# A nanobody against a Rickettsia parvulin-like PPIase

Our target was the PpiC domain of a parvulin-like PPIase from Rickettsia felis.

Target sequence: KEQIKVAHILVKSQKEANNIKTKLSKGGNFTKLAEESSLDKASASNGGVIGYILLNQPGQLVPEFEKKAFALKVNEVSTPVKTDFGWHIIKVLE

Starting nanobody, numbered sequentially along the chain: QVQLQESGGGLVQAGGSLRLSCAASGSILRDAIAGWYRQAPGKQREFVAISIGGSTDYAGSVKGRFTISRDNAKNTVYLQMNSLEPEDTAVYYCNVRLVVWTYWGQGTQVTVSA

Predicted starting complex, target first:
């Protein structure tokens, strides 16, 4: 597999990220939660999708985010990930 | 998508000063984390300075001599380098982080002669 399609939801706190994770584990819709809750305006209106990321070219994304995204399976949703911009819930779509 | 253009490098005698500039494409720097890194010959790229919101931080080896600043209206990040030493010789890279994305410039050479 040469690339993954990645989406995320960015929130301000770990507590809010945990809330999002809980809603997702109970069947919540990732696309709707991203539109409603994500602070990343560039991706929020598109269901949190940031695009395709090449697995063999690290350094495209901030390290903490990238490391977690590369470890996810298709349709898997991450535990909360901290970056300097806040807390992320990451999903690999393809 | 975001392009960074570094300038201001060159040859300078020890004790001298240089000011590096990094112009970012678009009006994105206000919301970005900006920094400077350097790589000396045969060494790994190392942290020099970072600007997050209104705060700055520096590597110990340059603290007190180097100052990072930014001009959001010009979408430009600066590194003022004073009291330069031969050990500061390196290629200096501008780095900008915008949410999840990381952008790097191509680097500008700084050479400090004894």
């Amino acid at each position: 597999k040469e690339q993954i399609k990645v989406a995320h939801i960015l929130v301000k706190s770990q507590k809010e990220a945990n809330n999002i994770k809980t809603k997702l584990s109970k069947g919540g819709n990732f696309t709707k939660l991203a539109e409603e809750s994500s602070l990343d305006k560039a991706s929020a209106s598109n269901g949190g999708v940031i695009g395709y990321i090449l697995l063999n070219q690290p350094g495209q994304l901030v390290p903490e985010f990238e490391k977690k995204a590369f470890a996810l399976k298709v349709n898997e949703v991450s535990t909360p990930v901290k970056t300097d911009f806040g807390w992320h819930i990451i999903k690999v779509l393809e | 998508q975001v392009q960074l253009q570094e300038s201001g490098g060159g040859l300078v005698q020890a004790g001298g000063s240089l000011r590096l500039s990094c112009a970012a494409s678009g009006s994105i720097l206000r919301d970005a984390i900006a920094g400077w890194y350097r790589q000396a010959p045969g060494k790994q790229r190392e942290f020099v300075a970072i600007s997050i919101g209104g705060s700055t931080d520096y590597a110990g080896s340059v603290k007190g001599r180097f100052t990072i600043s930014r001009d959001n209206a010009k979408n430009t990040v600066y590194l003022q380098m004073n009291s330069l030493e031969p050990e500061d010789t390196a290629v200096y890279y501008c780095n900008v982080r915008l949410v999840v994305w990381t952008y790097w410039g191509q680097g500008t050479q700084v050479t400090v002669s004894a």

All the structures and effects here came from computational prediction, and real binding may differ.

## CDR1 and the target's D84–F85 loop

We begin in the nanobody's CDR1 with I33→W, which gave weaker predicted binding than the starting design, our initial template. The isoleucine had rested against D84 and F85 in a loop of the target. With tryptophan there was no reliable pose, so we can only infer that the large ring was hard to accommodate.

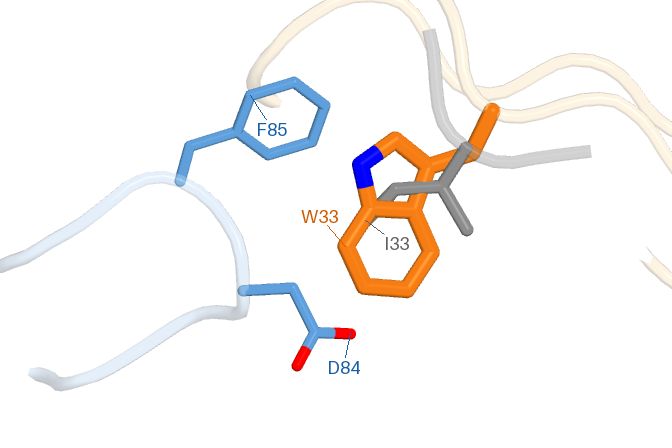
I33→W beside target D84 and F85, with the old side chain in gray, the new one in orange and target residues in blue. These views use one predicted model apiece and draw its polar contacts as dashes; the discussion ignores those that don't recur across predictions.

## CDR3 against the target's strands and loops

Moving to CDR3, V100→N was expected to reduce affinity sharply. The valine had packed against the target's I50, L61 and F65, while its backbone hydrogen-bonded to that of V62. The mutant's placement was uncertain, but a polar amide is plausibly a poor match for such greasy neighbours.

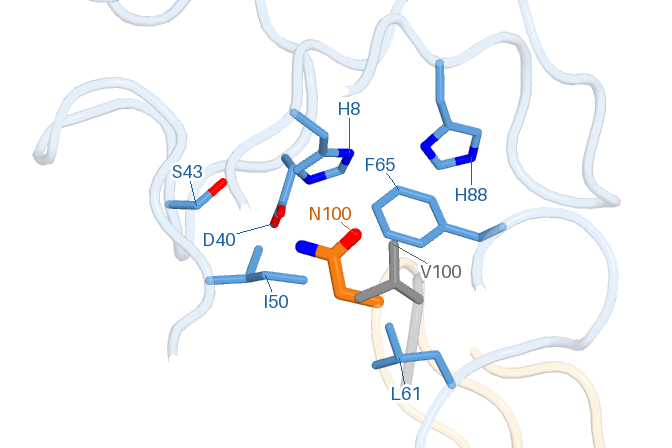
V100→N laid onto the template's pose, with target residues including I50, L61 and F65.

V100→Y also scored below the template, though less severely. Tyrosine offers plenty of surface for packing, yet no dependable pose emerged. Perhaps the space that held valine among I50, L61 and F65 was too small for a ring.

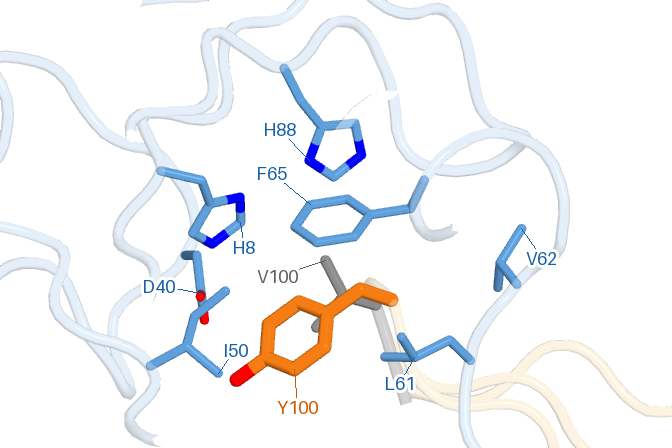
V100→Y among target H8, I50, L61, V62 and F65.

With L98→G, also in CDR3, predicted binding was reduced. The leucine had only grazed the target's F85, and the glycine mutant could not be placed with confidence. So little contact hardly explains the loss; the side chain may instead have supported the shape of the nanobody's own loop.

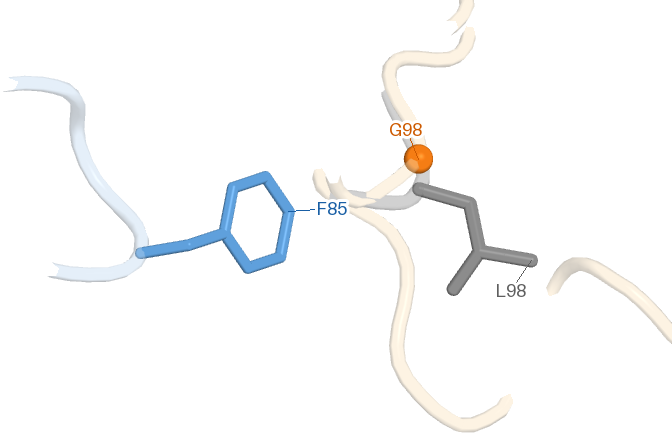
L98→G near target F85.

V100→T was expected to enhance affinity, and this mutant became the template. Threonine keeps valine's branched shape but trades a methyl for a hydroxyl. It retained the packing on the target's I50 and F65 and the backbone bond to V62, and now lay against H8 instead of L61. A partly polar side chain may suit a site with histidine on its edge. Elsewhere, the nanobody's T102 gained a hydrogen bond to the backbone of target L61, while its R97 lost a salt bridge to target D84.

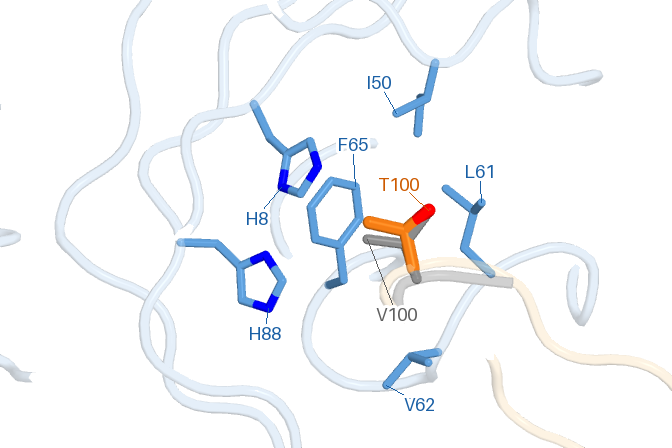
V100→T surrounded by target H8, I50, L61, V62, F65 and H88.

## CDR1 away from the contact surface

Predicted binding was essentially unchanged by R30→A. Neither the arginine nor the alanine made a consistent contact with the target, which probably explains why removing a long, charged side chain mattered so little. The template kept R30.

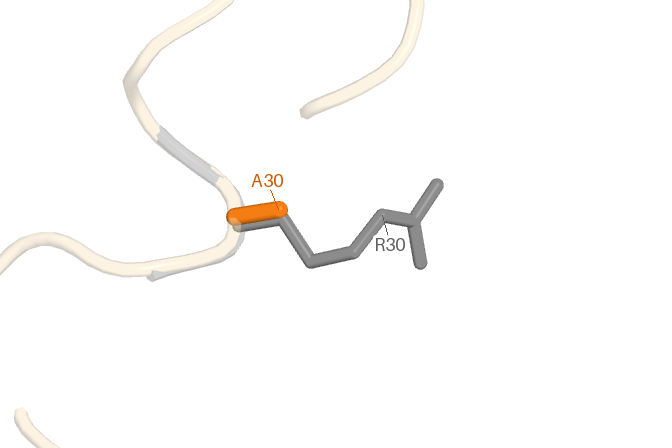
R30→A, with no target residue near enough to be drawn.

## CDR3 along the target's Q60–V62 backbone

Back in CDR3, T102→P was expected to be a much weaker binder. The threonine had paired backbone to backbone with the target's Q60, hydrogen-bonded to the main chain of L61 and V62, and packed on L61. The mutant had no trustworthy pose. Proline lacks a backbone NH and restricts the chain, so it probably disrupted that pairing.

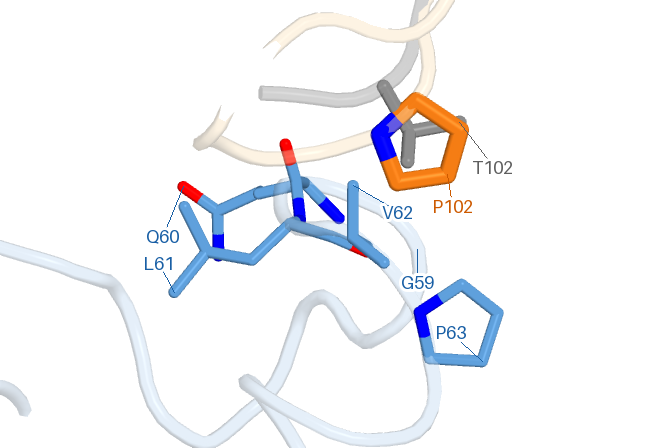
T102→P laid onto the template's pose beside target Q60, L61 and V62.

T100→Q, two residues earlier, scored far below the template. The threonine had fitted against the target's H8, I50 and F65, whereas the glutamine mutant gave no convincing arrangement. Like the asparagine result, this suggested that polarity alone was not what the site favored, and that a compact shape mattered.

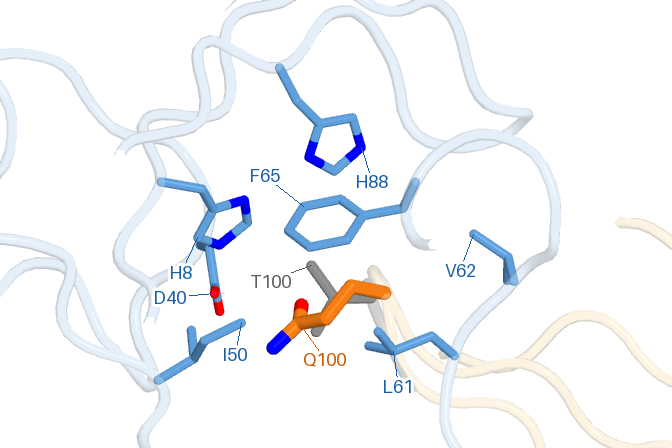
T100→Q with target H8, I50, V62 and F65 among the residues shown.

## CDR2 and the target's D84

In CDR2, I52→R made predicted binding stronger. The isoleucine had scarcely reached the target's D84, but arginine packed against it and formed a salt bridge. A long, positively charged side chain is a natural partner for this aspartate, which had lost its earlier bridge to the nanobody's R97. The substitution joined T100 in the template.

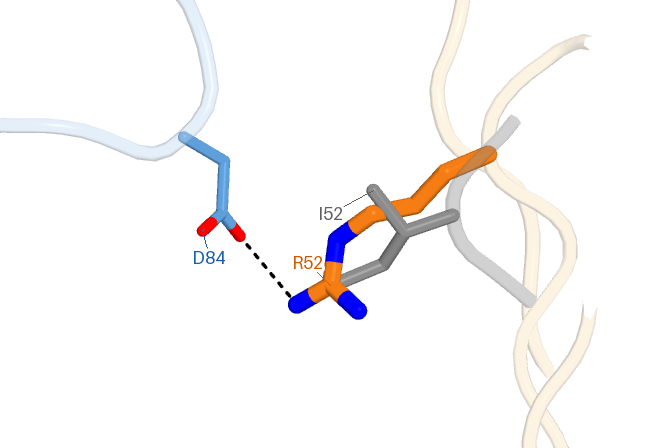
I52→R next to target D84.

## The CDR3 tip and its flanks

T102→S improved predicted binding and was carried forward too. Serine preserved the backbone pairing with the target's Q60 and the packing on L61, but lost threonine's hydrogen bonds to the main chain of L61 and V62. The contacts therefore don't account for the gain. Possibly, shedding a methyl let the loop settle more comfortably while keeping the backbone NH that proline lacked.

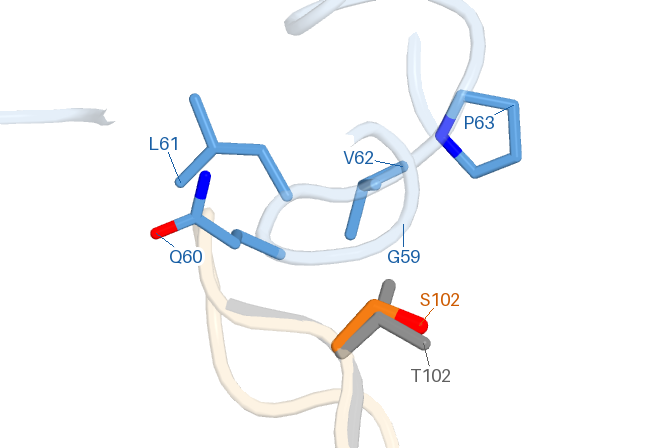
T102→S alongside target G59, Q60, L61, V62 and P63.

On this template, now carrying R52, T100 and S102, T100→Y was expected to reduce affinity greatly. Tyrosine still packed on the target's H8, I50 and F65 and kept the backbone bond to V62. Around it, the nanobody's W101 picked up contact with target Q60 and its S102 with V62, while its R97 came off F85. Those shifts may mean that the ring displaced the loop. Notice that touching the same residues did not guarantee an equally good fit.

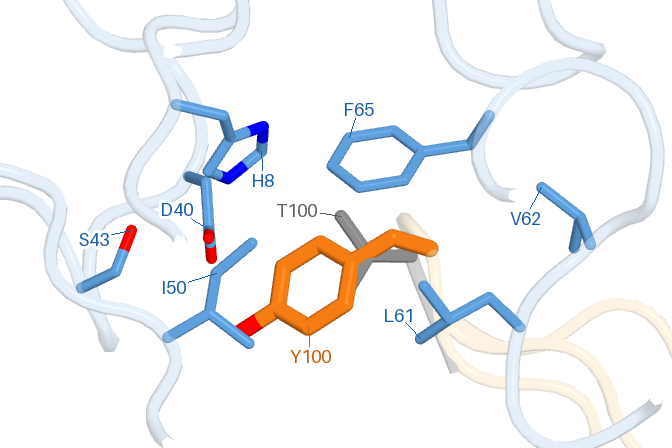
T100→Y amid target H8, D40, I50, L61, V62 and F65.

Predicted binding was far weaker with L98→V. The leucine's contact with the target's F85 had been marginal, yet this modest shortening left the complex without a well-defined pose. As with glycine, we might suspect an effect on CDR3 itself.

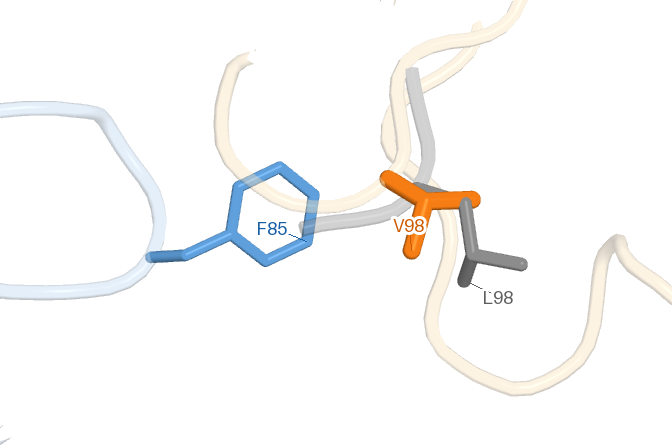
L98→V laid onto the template's pose near target F85.

L98→I likewise scored far below the template, and its pose was uncertain. Isoleucine has the same atoms as leucine, so neither size nor the faint contact with target F85 offers an explanation. Both valine and isoleucine branch right next to the backbone, and glycine has no side chain at all. Together, they suggested that the loop depended on leucine's particular shape.

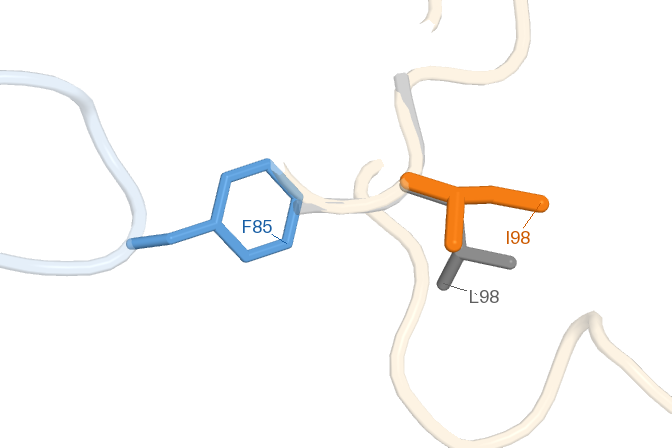
L98→I close to target F85.

The neighbouring substitution V99→G was expected to give a much weaker binder. The valine had packed against the target's D40, and without it no secure placement was found. Glycine removes that packing surface and loosens the backbone, and either effect could have unsettled the loop.

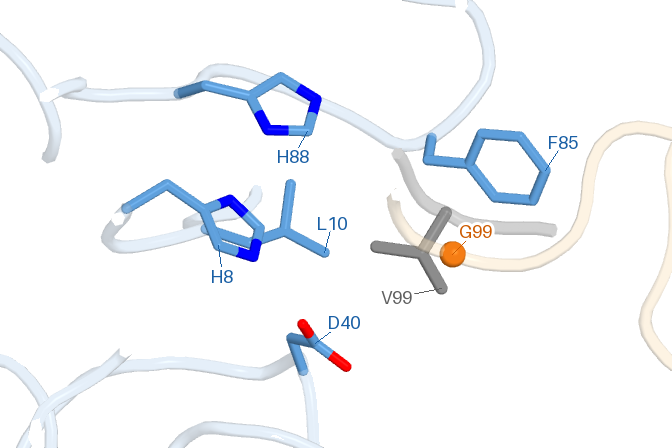
V99→G laid onto the template's pose, facing target H8, L10, D40, F85 and H88.

With W101→Y, predicted binding fell steeply. The tryptophan had spread across the target's I50 and I53, both in strands, and L61 in a loop. The tyrosine mutant yielded no reliable pose, but its smaller ring and polar tip would presumably cover this hydrophobic patch less well. Being aromatic was apparently not enough.

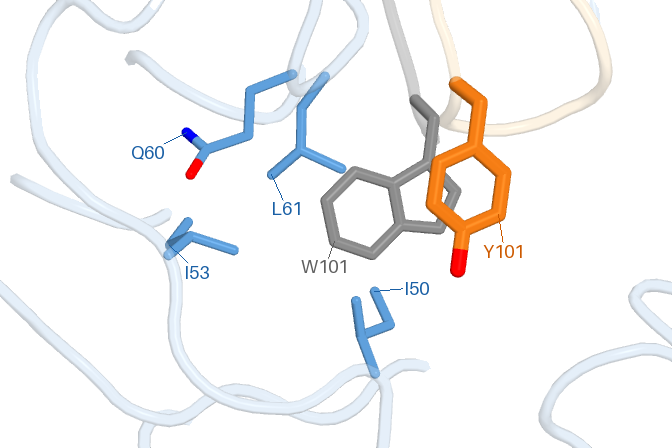
W101→Y against target I50, I53, Q60 and L61.

V99→P also weakened predicted binding severely. Where valine had leaned on the target's D40, proline left the arrangement unresolved. Stiffening this position thus fared badly, just as loosening it had. Valine favors an extended backbone, and that may be what neither replacement could supply.

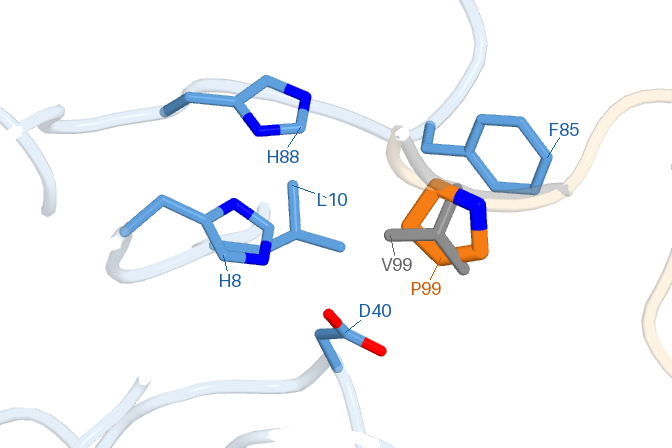
V99→P with target H8, L10, D40, F85 and H88.

## The charge opposite the target's D84

Returning to CDR2, R52→Q was expected to reduce affinity, so the arginine stayed. Glutamine still reached the target's D84, making a hydrogen bond to its backbone, but the packing and the salt bridge were gone. Since neutral isoleucine had also scored below arginine, positive charge combined with reach was the likely advantage.

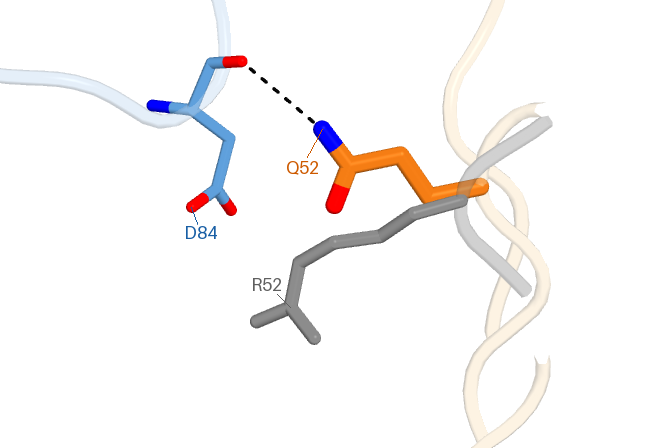
R52→Q opposite target D84.

## Packing around the target's F65 and F85

In CDR3, T100→L scored far below the template. Leucine kept threonine's contacts with the target's H8, I50 and F65, along with the backbone bond to V62. However, the nanobody's W101 lost target I53 and gained Q60, and its S102 no longer packed on L61. The extra bulk seems to have been paid for by the neighbours. Across all the variants here, the site appeared to prefer a small side chain branched next to the backbone.

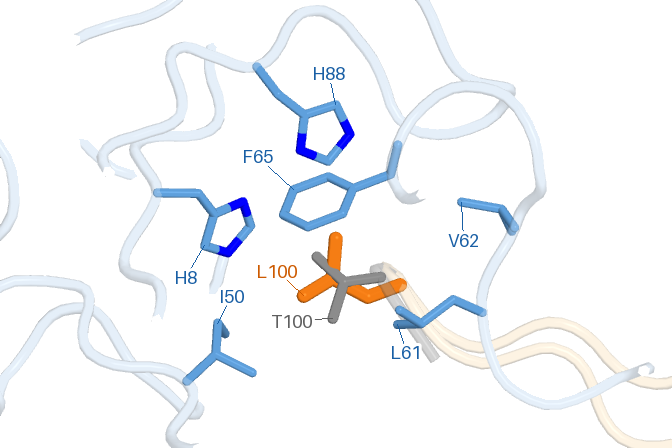
T100→L among target H8, I50, L61, V62, F65 and H88.

In CDR1, I33→Y left predicted binding much weaker. The isoleucine's packing on the target's D84 and F85 gave way to a model too uncertain to interpret. Tryptophan had also lost ground here, so there may simply have been too little room for an aromatic ring.

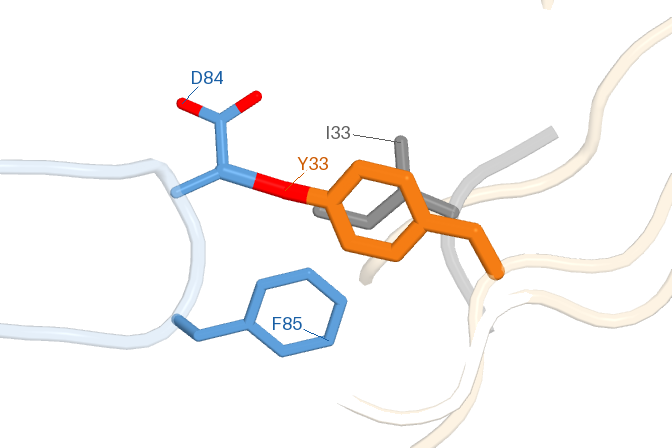
I33→Y beside target D84 and F85.

## The whole interface

The best design combined I52→R, V100→T and T102→S. It was expected to be a much stronger binder than the starting nanobody, although its modelled interface was only moderately confident.

Final sequence: QVQLQESGGGLVQAGGSLRLSCAASGSILRDAIAGWYRQAPGKQREFVAISRGGSTDYAGSVKGRFTISRDNAKNTVYLQMNSLEPEDTAVYYCNVRLVTWSYWGQGTQVTVSA

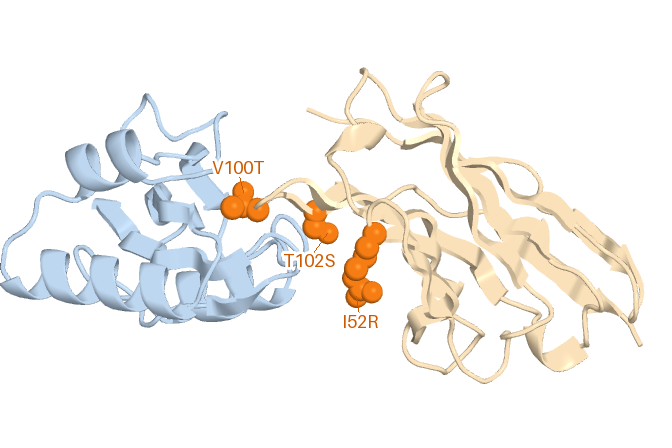
The final complex, with the target in pale blue, the nanobody in pale orange and the side chains that differ from the start as orange spheres.

So what does this target want from a binder? The predictions favored an interface carried mainly by CDR3. At position 100, they preferred a small, branched side chain against the target's H8, I50 and F65, with threonine ahead of valine and the backbone bonded to V62. Position 101 called for tryptophan's broad ring over target I50, I53 and L61. Position 102 did best with serine, its backbone paired with target Q60. Behind these, the nanobody's V99 packed on target D40, and its L98 seemed to support the loop. Its R97 lay against target V62, P63 and F85, though that position was never varied.

At the target's D84–F85 loop, the predictions favored a compact aliphatic residue at nanobody position 33 and an arginine at 52 to pair with D84. They argued against aromatic rings at 33, amides or larger side chains at 100, tyrosine at 101, proline at 99 or 102, and glycine at 98 or 99. Even valine or isoleucine at 98 was disfavored, a reminder that a residue with almost no target contact can still matter to predicted binding.